# Mutating a minibinder against reactive intermediate/imine deaminase

A phenylalanine on a strand of the target, reactive intermediate/imine deaminase, lies at the heart of this site, with the strands and helix of a 66-residue minibinder gathered around it.

Target sequence: MKKVYSTDQAPAAIGPYSQAVEVDNTLYISGQIPLNPETMEVVGDSIEGQTHQVMKNVGAILKEAGLDYTNLVKTTILLDSMEDFATVNDIYASYLEEPYPTRAAFEVSRLPKDVKVEIEGIAKRA

Starting binder: GREFSFISNQGKLYTVLATETKKDHWLLRVLDENGNQVRPYKAVLPMEDDAEFAATVAEVLRRELQ

Computed backbone of the complex, before any changes:
Amino acid sequence: MKKVYSTDQAPAAIGPYSQAVEVDNTLYISGQIPLNPETMEVVGDSIEGQTHQVMKNVGAILKEAGLDYTNLVKTTILLDSMEDFATVNDIYASYLEEPYPTRAAFEVSRLPKDVKVEIEGIAKRA
Amino acid sequence: GREFSFISNQGKLYTVLATETKKDHWLLRVLDENGNQVRPYKAVLPMEDDAEFAATVAEVLRRELQ
């Protein structure tokens, strides 16, 4: 059976999705965009600020499930421009420790609210 | 490069022709069922396993090609 996780320390789910669901010790985290969880507004237009907020949102969801970044096994990074990859990579790595999750990054046509970055993840409890 | 096909959420067949432009960086050319090129995509994909590569790409492209 799936277990739903929700925290007000990450942007609220305002549609037909959950912030995260867990099945068989595997946590599936919905794509996080750089919204301030209190205001639900984009935190600014810099890729640096946006990436930090995305990672904080992911971290808050992990914490609600009793996990942390070391439980991530896979991440998918979606970018409005691949030119931002190096910057996003450096900040993303600063939240993590080895061994790192597997990772894919894609340049996509449009992101919600015209943000520059979205990150989704899969974590494993044990 | 790599080549594979997937079915979109709307039941349409797409073919992906992936060319590595530098280590782990890929240009993904996408063809619809009539052979017409949809827009290309850029990605950073470290997978050596063809099935994992294809599954990862298809998951993202299903989102893009709704």
């Amino acid at each position: 059976m799936k277990k739903v996780y929700s925290t007000d320390q990450a942007p609220a789910a305002i549609g037909p999705y959950s912030q995260a669901v867990e099945v068989d010790n595997t946590l599936y985290i919905s794509g996080q965009i750089p919204l301030n969880p209190e205001t639900m507004e984009v935190v600014g237009d810099s890729i640096e600020g946006q990436t930090h907020q995305v990672m904080k949102n992911v971290g808050a969801i992990l914490k609600e499930a009793g996990l942390d970044y070391t439980n991530l096994v896979k991440t998918t990074i979606l970018l409005d421009s691949m030119e931002d990859f190096a910057t996003v990579n450096d900040i993303y790595a600063s939240y993590l420790e080895e061994p790192y999750p597997t990772r894919a990054a894609f340049e996509v046509s449009r992101l919600p609210k015209d943000v520059k970055v979205e990150i989704e993840g899969i974590a494993k409890r044990a | 490069g790599r080549e594979f096909s997937f079915i979109s959420n709307q039941g349409k067949l797409y073919t992906v022709l992936a060319t590595e432009t530098k280590k782990d960086h890929w240009l993904l050319r996408v063809l619809d069922e009539n052979g017409n090129q949809v827009r290309p995509y850029k990605a950073v994909l470290p997978m050596e396993d063809d099935a994992e590569f294809a599954a990862t790409v298809a998951e993202v492209l299903r989102r893009e090609l709704q």

That residue is target Phe106. On either side, target Ala105 and Glu107 form backbone hydrogen bonds with the binder's fourth strand. All structures here are models, and effects on binding are predicted from them rather than measured. Every mutation is in the binder, and each mutant is compared with the incumbent, the best design so far.

## p.Arg63Lys

Helix residue Arg63 rests on target Leu78 and forms a salt bridge with target Glu118. How does lysine compare?

Result: The mutant ranks worse. Lys63 pairs with target Glu120 instead and leaves Leu78, suggesting that arginine's reach matters beyond its charge.

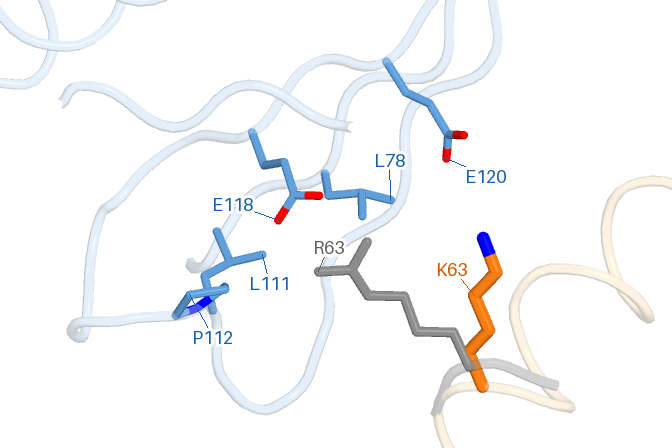
Close-up of p.Arg63Lys (old side chain gray, new orange), with target Leu78, Glu118 and Glu120 in blue. Each close-up shows one of several predicted models, with close polar atoms joined by dashes; the description keeps to bonds found in a majority of the models.

## p.Ala43Met

Ala43, on the fourth strand, lies against target Phe106. What does methionine do here?

Result: Computed binding drops sharply. No reliable pose emerges, perhaps because the longer side chain has no room.

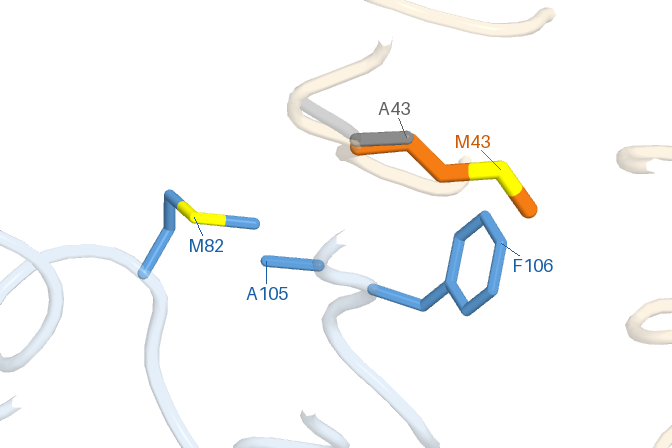
p.Ala43Met beside target Met82, Ala105 and Phe106.

## p.Tyr41His

Tyr41, on the same strand, grazes target Glu107. What happens with histidine?

Result: It ranks worse. His41 grazes Glu107 too, so the contacts do not explain the decline.

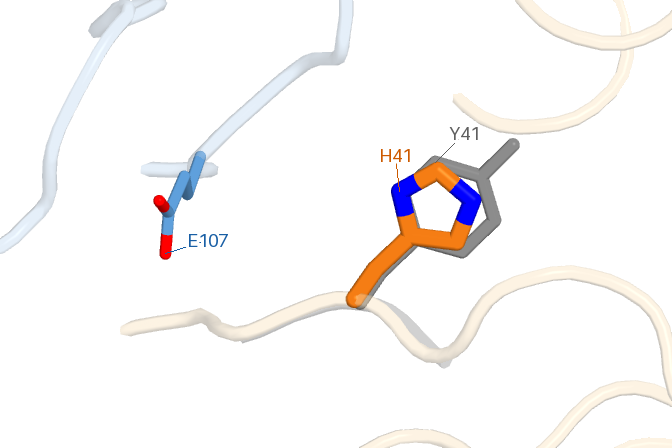
p.Tyr41His with target Glu107.

## p.Val60Phe

From the helix, Val60 meets target Leu78 and Phe106. How does phenylalanine fare?

Result: Computed binding goes up, and this mutant becomes the incumbent. Phe60 keeps those partners and reaches target Val108, probably filling the hydrophobic patch more fully. Binder Val57 eases off Phe106, and binder Arg63 switches from target Glu118 to Glu120.

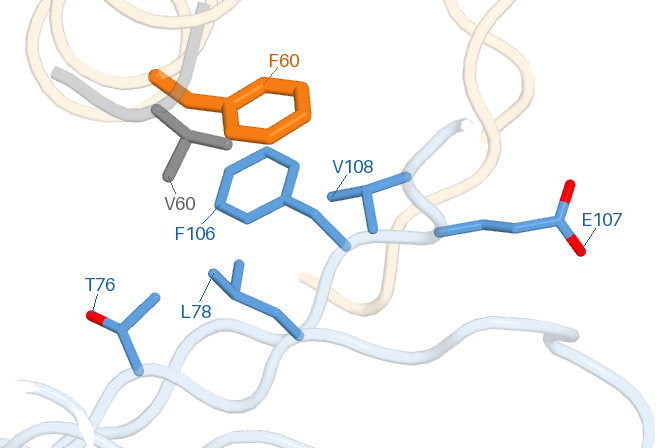
p.Val60Phe among target Leu78, Phe106 and Val108.

## p.Phe60Met

Phe60 now covers target Leu78, Phe106 and Val108. What if it becomes methionine?

Result: This mutant ranks worse. Met60 loses Val108; a flexible chain seems to cover the patch less well than a broad ring.

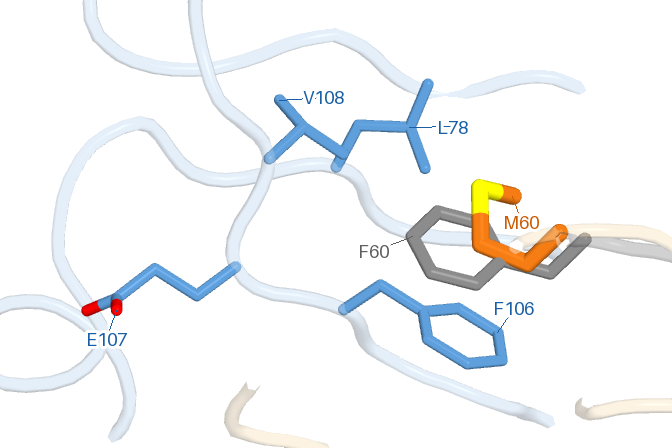
p.Phe60Met with target Leu78, Phe106 and Val108.

## p.Val44Arg

Strand residue Val44 nestles against target Met82, Phe85 and Ala105, sharing a backbone hydrogen bond with the last. How does arginine do?

Result: It ranks far worse. Arg44 retains these contacts, although binder Lys42 leaves Met82. The likely cost is placing a charge in nonpolar surroundings.

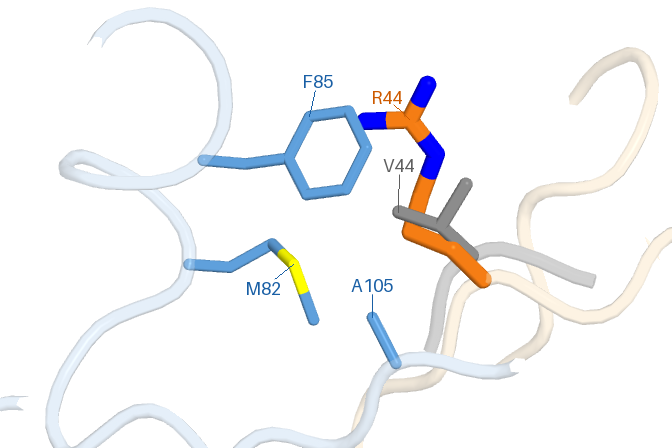
p.Val44Arg beside target Met82, Phe85 and Ala105.

## p.Arg39Asn

Loop residue Arg39 leans on target Ser109. What follows a change to asparagine?

Result: Computed binding is essentially unchanged, and the incumbent stays. Asn39 has no lasting target contact, so the Ser109 contact probably contributes little.

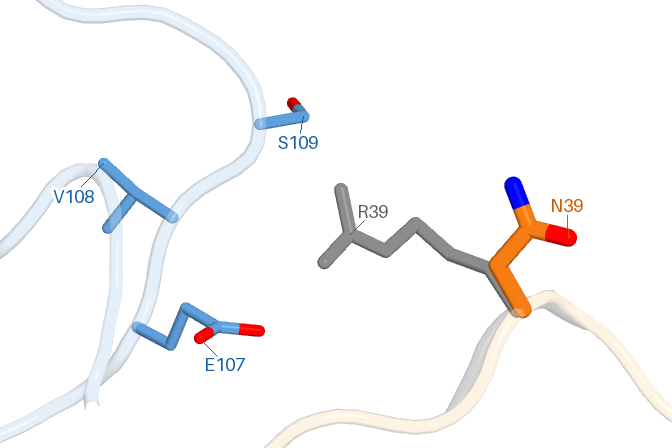
p.Arg39Asn with target Glu107, Val108 and Ser109.

## p.Lys42Gln and p.Phe60Lys

Strand residue Lys42 touches target Met82 and Glu107, pairing with the latter's backbone, while Phe60 covers target Leu78, Phe106 and Val108. How do glutamine at 42 and lysine at 60 fare together?

Result: The pair ranks far worse and cannot be placed reliably. A charge on the hydrophobic patch is a plausible cause, but neither mutation is tested alone.

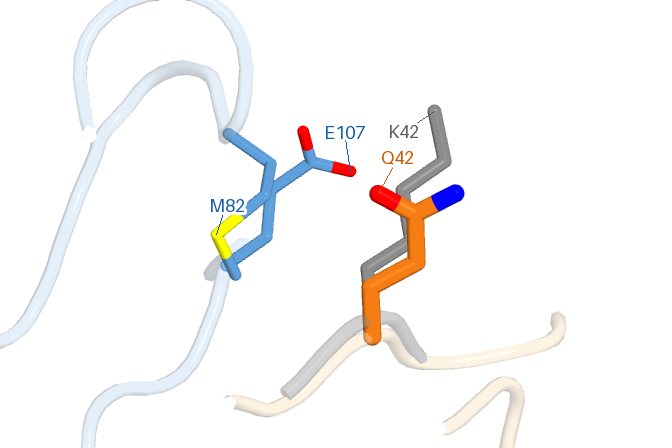
p.Lys42Gln, laid onto the earlier design's pose, with target Met82 and Glu107.

## p.His25Phe and p.Glu64Arg

His25, on the third strand, contacts target Phe85; the incumbent's helix residue Glu64 only brushes target Val108 and Ser109. What do phenylalanine at 25 and arginine at 64 do?

Result: The mutant ranks better, and both mutations carry forward. Phe25 touches target Met82 as well as Phe85, Arg64 rests on Val108, and binder Glu59 gains a salt bridge with target Lys74. Added packing and charge pairing may both help, though the mutations' effects cannot be separated.

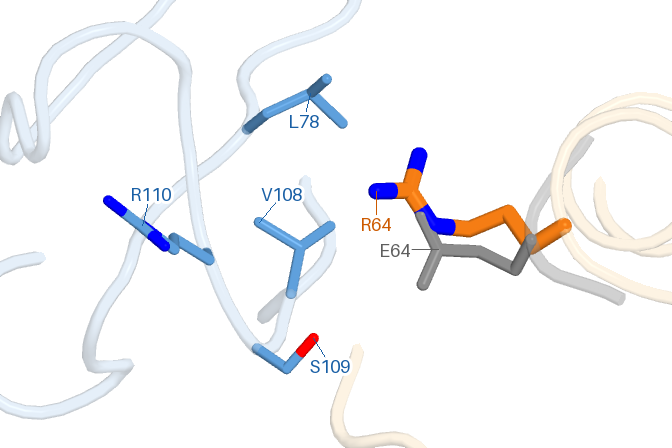
p.Glu64Arg with target Val108, Ser109 and Arg110.

## p.Pro46Asp

Pro46, in the loop after the fourth strand, makes glancing contact with target Arg103. How does aspartate compare?

Result: Computed binding rises, giving a new incumbent. Asp46 forms a salt bridge with Arg103, which apparently outweighs binder Leu45 leaving target Phe106.

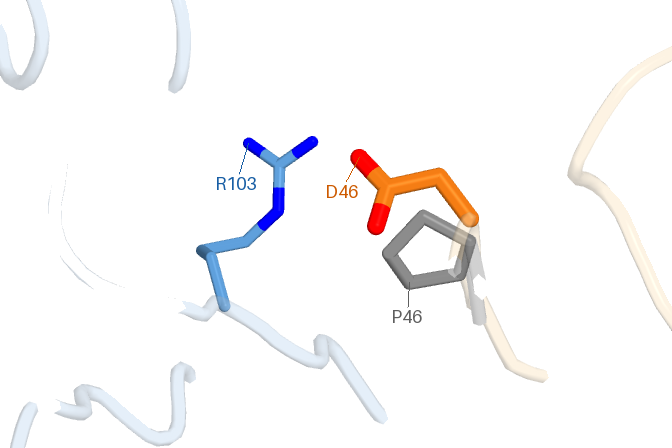
p.Pro46Asp beside target Arg103.

## p.Ala43Leu

Ala43 still sits against target Phe106. What is the effect of leucine?

Result: Computed binding goes down steeply. Leu43 touches Phe106, but binder Leu28 no longer does. As with methionine, extra bulk probably crowds a tight junction.

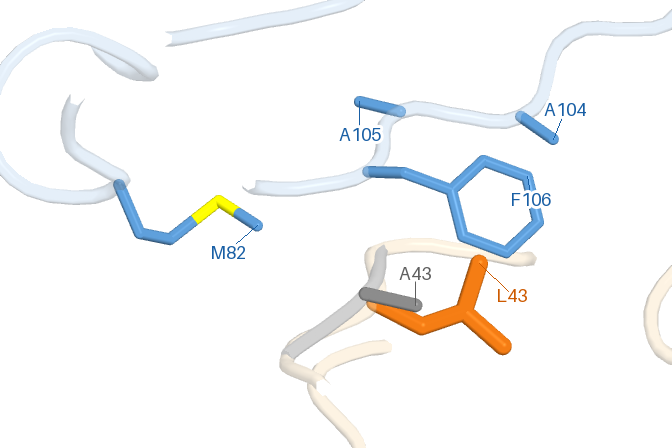
p.Ala43Leu with target Ala104, Ala105 and Phe106.

## p.Lys42Ile

Lys42 now lies along target Glu107, with their backbones hydrogen bonded. How does isoleucine fare?

Result: It ranks worse, even though Ile42 keeps these interactions and adds target Met82. Losing a positive charge near Glu107 may be the cost.

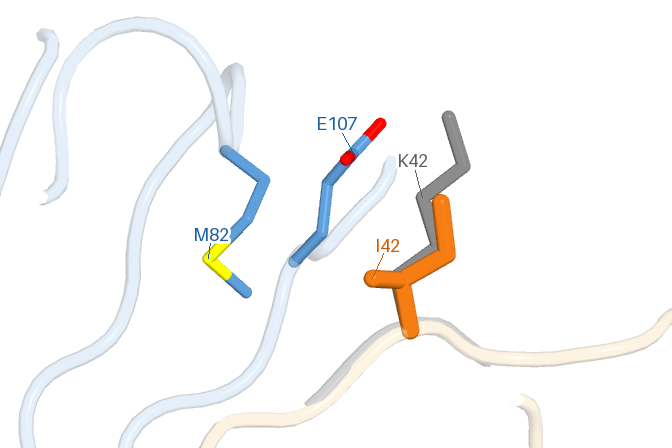
p.Lys42Ile with target Met82 and Glu107.

## p.Leu28Lys and p.Val57Glu

Leu28, on the third strand, presses on target Phe106, which helix residue Val57 just skims. What happens with lysine at 28 and glutamate at 57?

Result: The mutant ranks far worse, and its pose is uncertain. Charges probably disrupt the nonpolar lining around Phe106, though either mutation or both could be responsible.

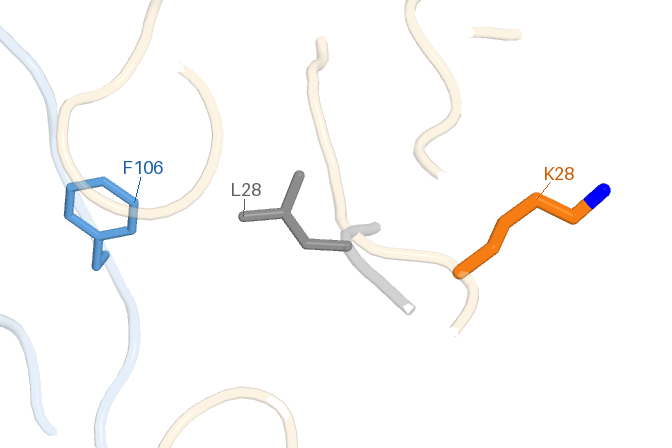
p.Leu28Lys, laid onto the earlier design's pose, with target Phe106.

## p.Phe60Ile

Phe60 continues to span target Leu78, Phe106 and Val108. How does isoleucine compare?

Result: Computed binding goes down. Ile60 retains only Phe106, suggesting it is too short for the patch. Binder Leu45 regains Phe106, while binder Glu59 sits near the like charge of target Glu120.

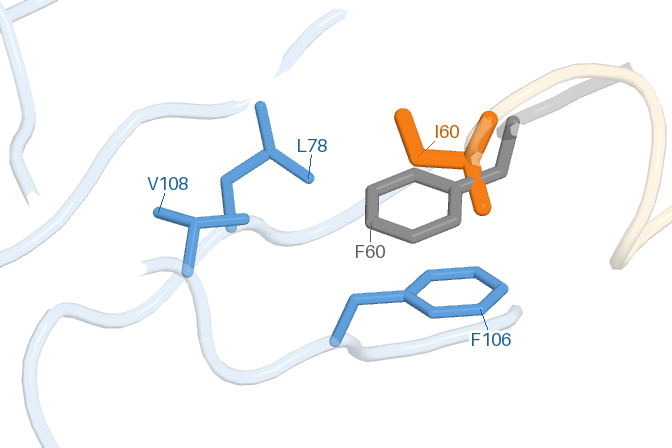
p.Phe60Ile among target Leu78, Phe106 and Val108.

## p.Phe60Tyr

Tyrosine adds a hydroxyl to the Phe60 ring, which faces target Leu78, Phe106 and Val108. What is its effect?

Result: The mutant ranks far worse. Tyr60 keeps the same partners, but binder Leu28 loses Phe106. The hydroxyl may be costly to bury or may disturb neighboring packing.

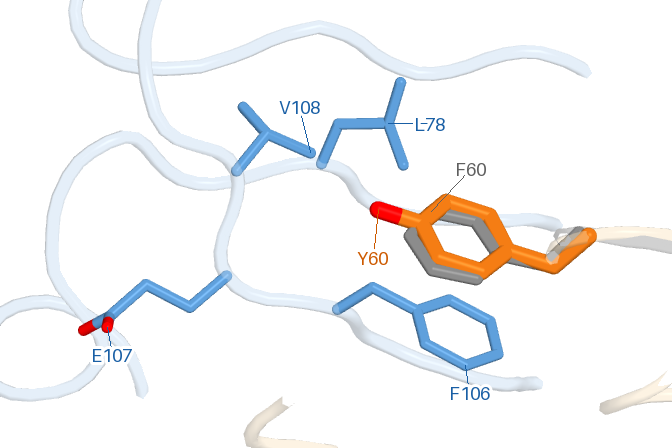
p.Phe60Tyr beside target Leu78, Phe106 and Val108.

## p.Val44Lys

Val44 still contacts target Met82, Phe85 and Ala105. How does lysine do?

Result: Computed binding falls a long way. Lys44 keeps Phe85 and the backbone bond to Ala105, but no longer packs against Met82 or Ala105, and it approaches positively charged target Arg103. As with arginine, a long cationic side chain seems ill suited here.

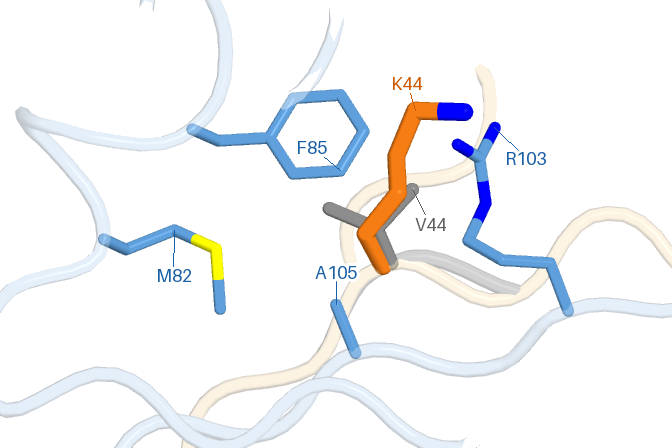
p.Val44Lys with target Met82, Phe85, Arg103 and Ala105.

## The final design

The best design overall carries p.His25Phe, p.Pro46Asp, p.Val60Phe and p.Glu64Arg. It ranks far better than the start, and its interface is predicted with confidence.

Final binder: GREFSFISNQGKLYTVLATETKKDFWLLRVLDENGNQVRPYKAVLDMEDDAEFAATVAEFLRRRLQ

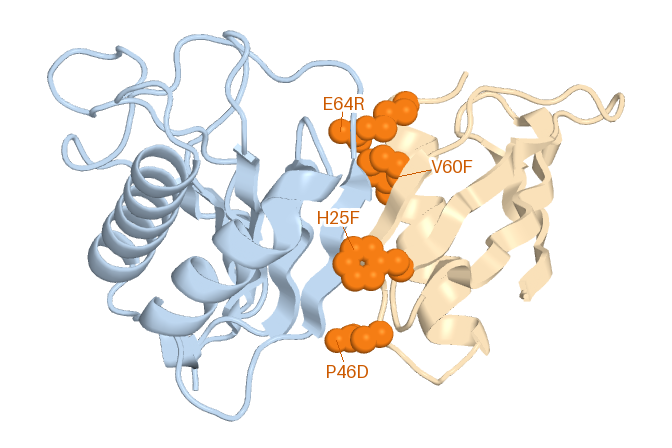
The final complex, with the target pale blue, the binder pale orange and side chains that differ from the start as orange spheres.

## What this target wants

The predictions favor a binder strand whose positions 42 and 44 pair with the backbone of target Glu107 and Ala105, along with nonpolar side chains around target Phe106: binder Leu28, a small Ala43 and Phe60. Phenylalanine is the best residue tried at 60, where it also covers target Leu78 and Val108. Binder Val44 and Phe25 cover a neighboring hydrophobic patch at target Met82 and Phe85.

Around these patches, the models favor complementary charges: binder Asp46 with target Arg103, binder Glu59 with target Lys74, and binder Arg63 with target Glu120. Lysine is preferred to isoleucine at binder position 42, and tyrosine to histidine at 41. Binder Arg64 is not among the final contacts, so its own value remains uncertain.

The predictions argue against bulk at binder position 43, long positive side chains at 44, and smaller residues or a ring hydroxyl at 60. Charges around target Phe106 also look unfavorable, though that evidence comes only from double mutants.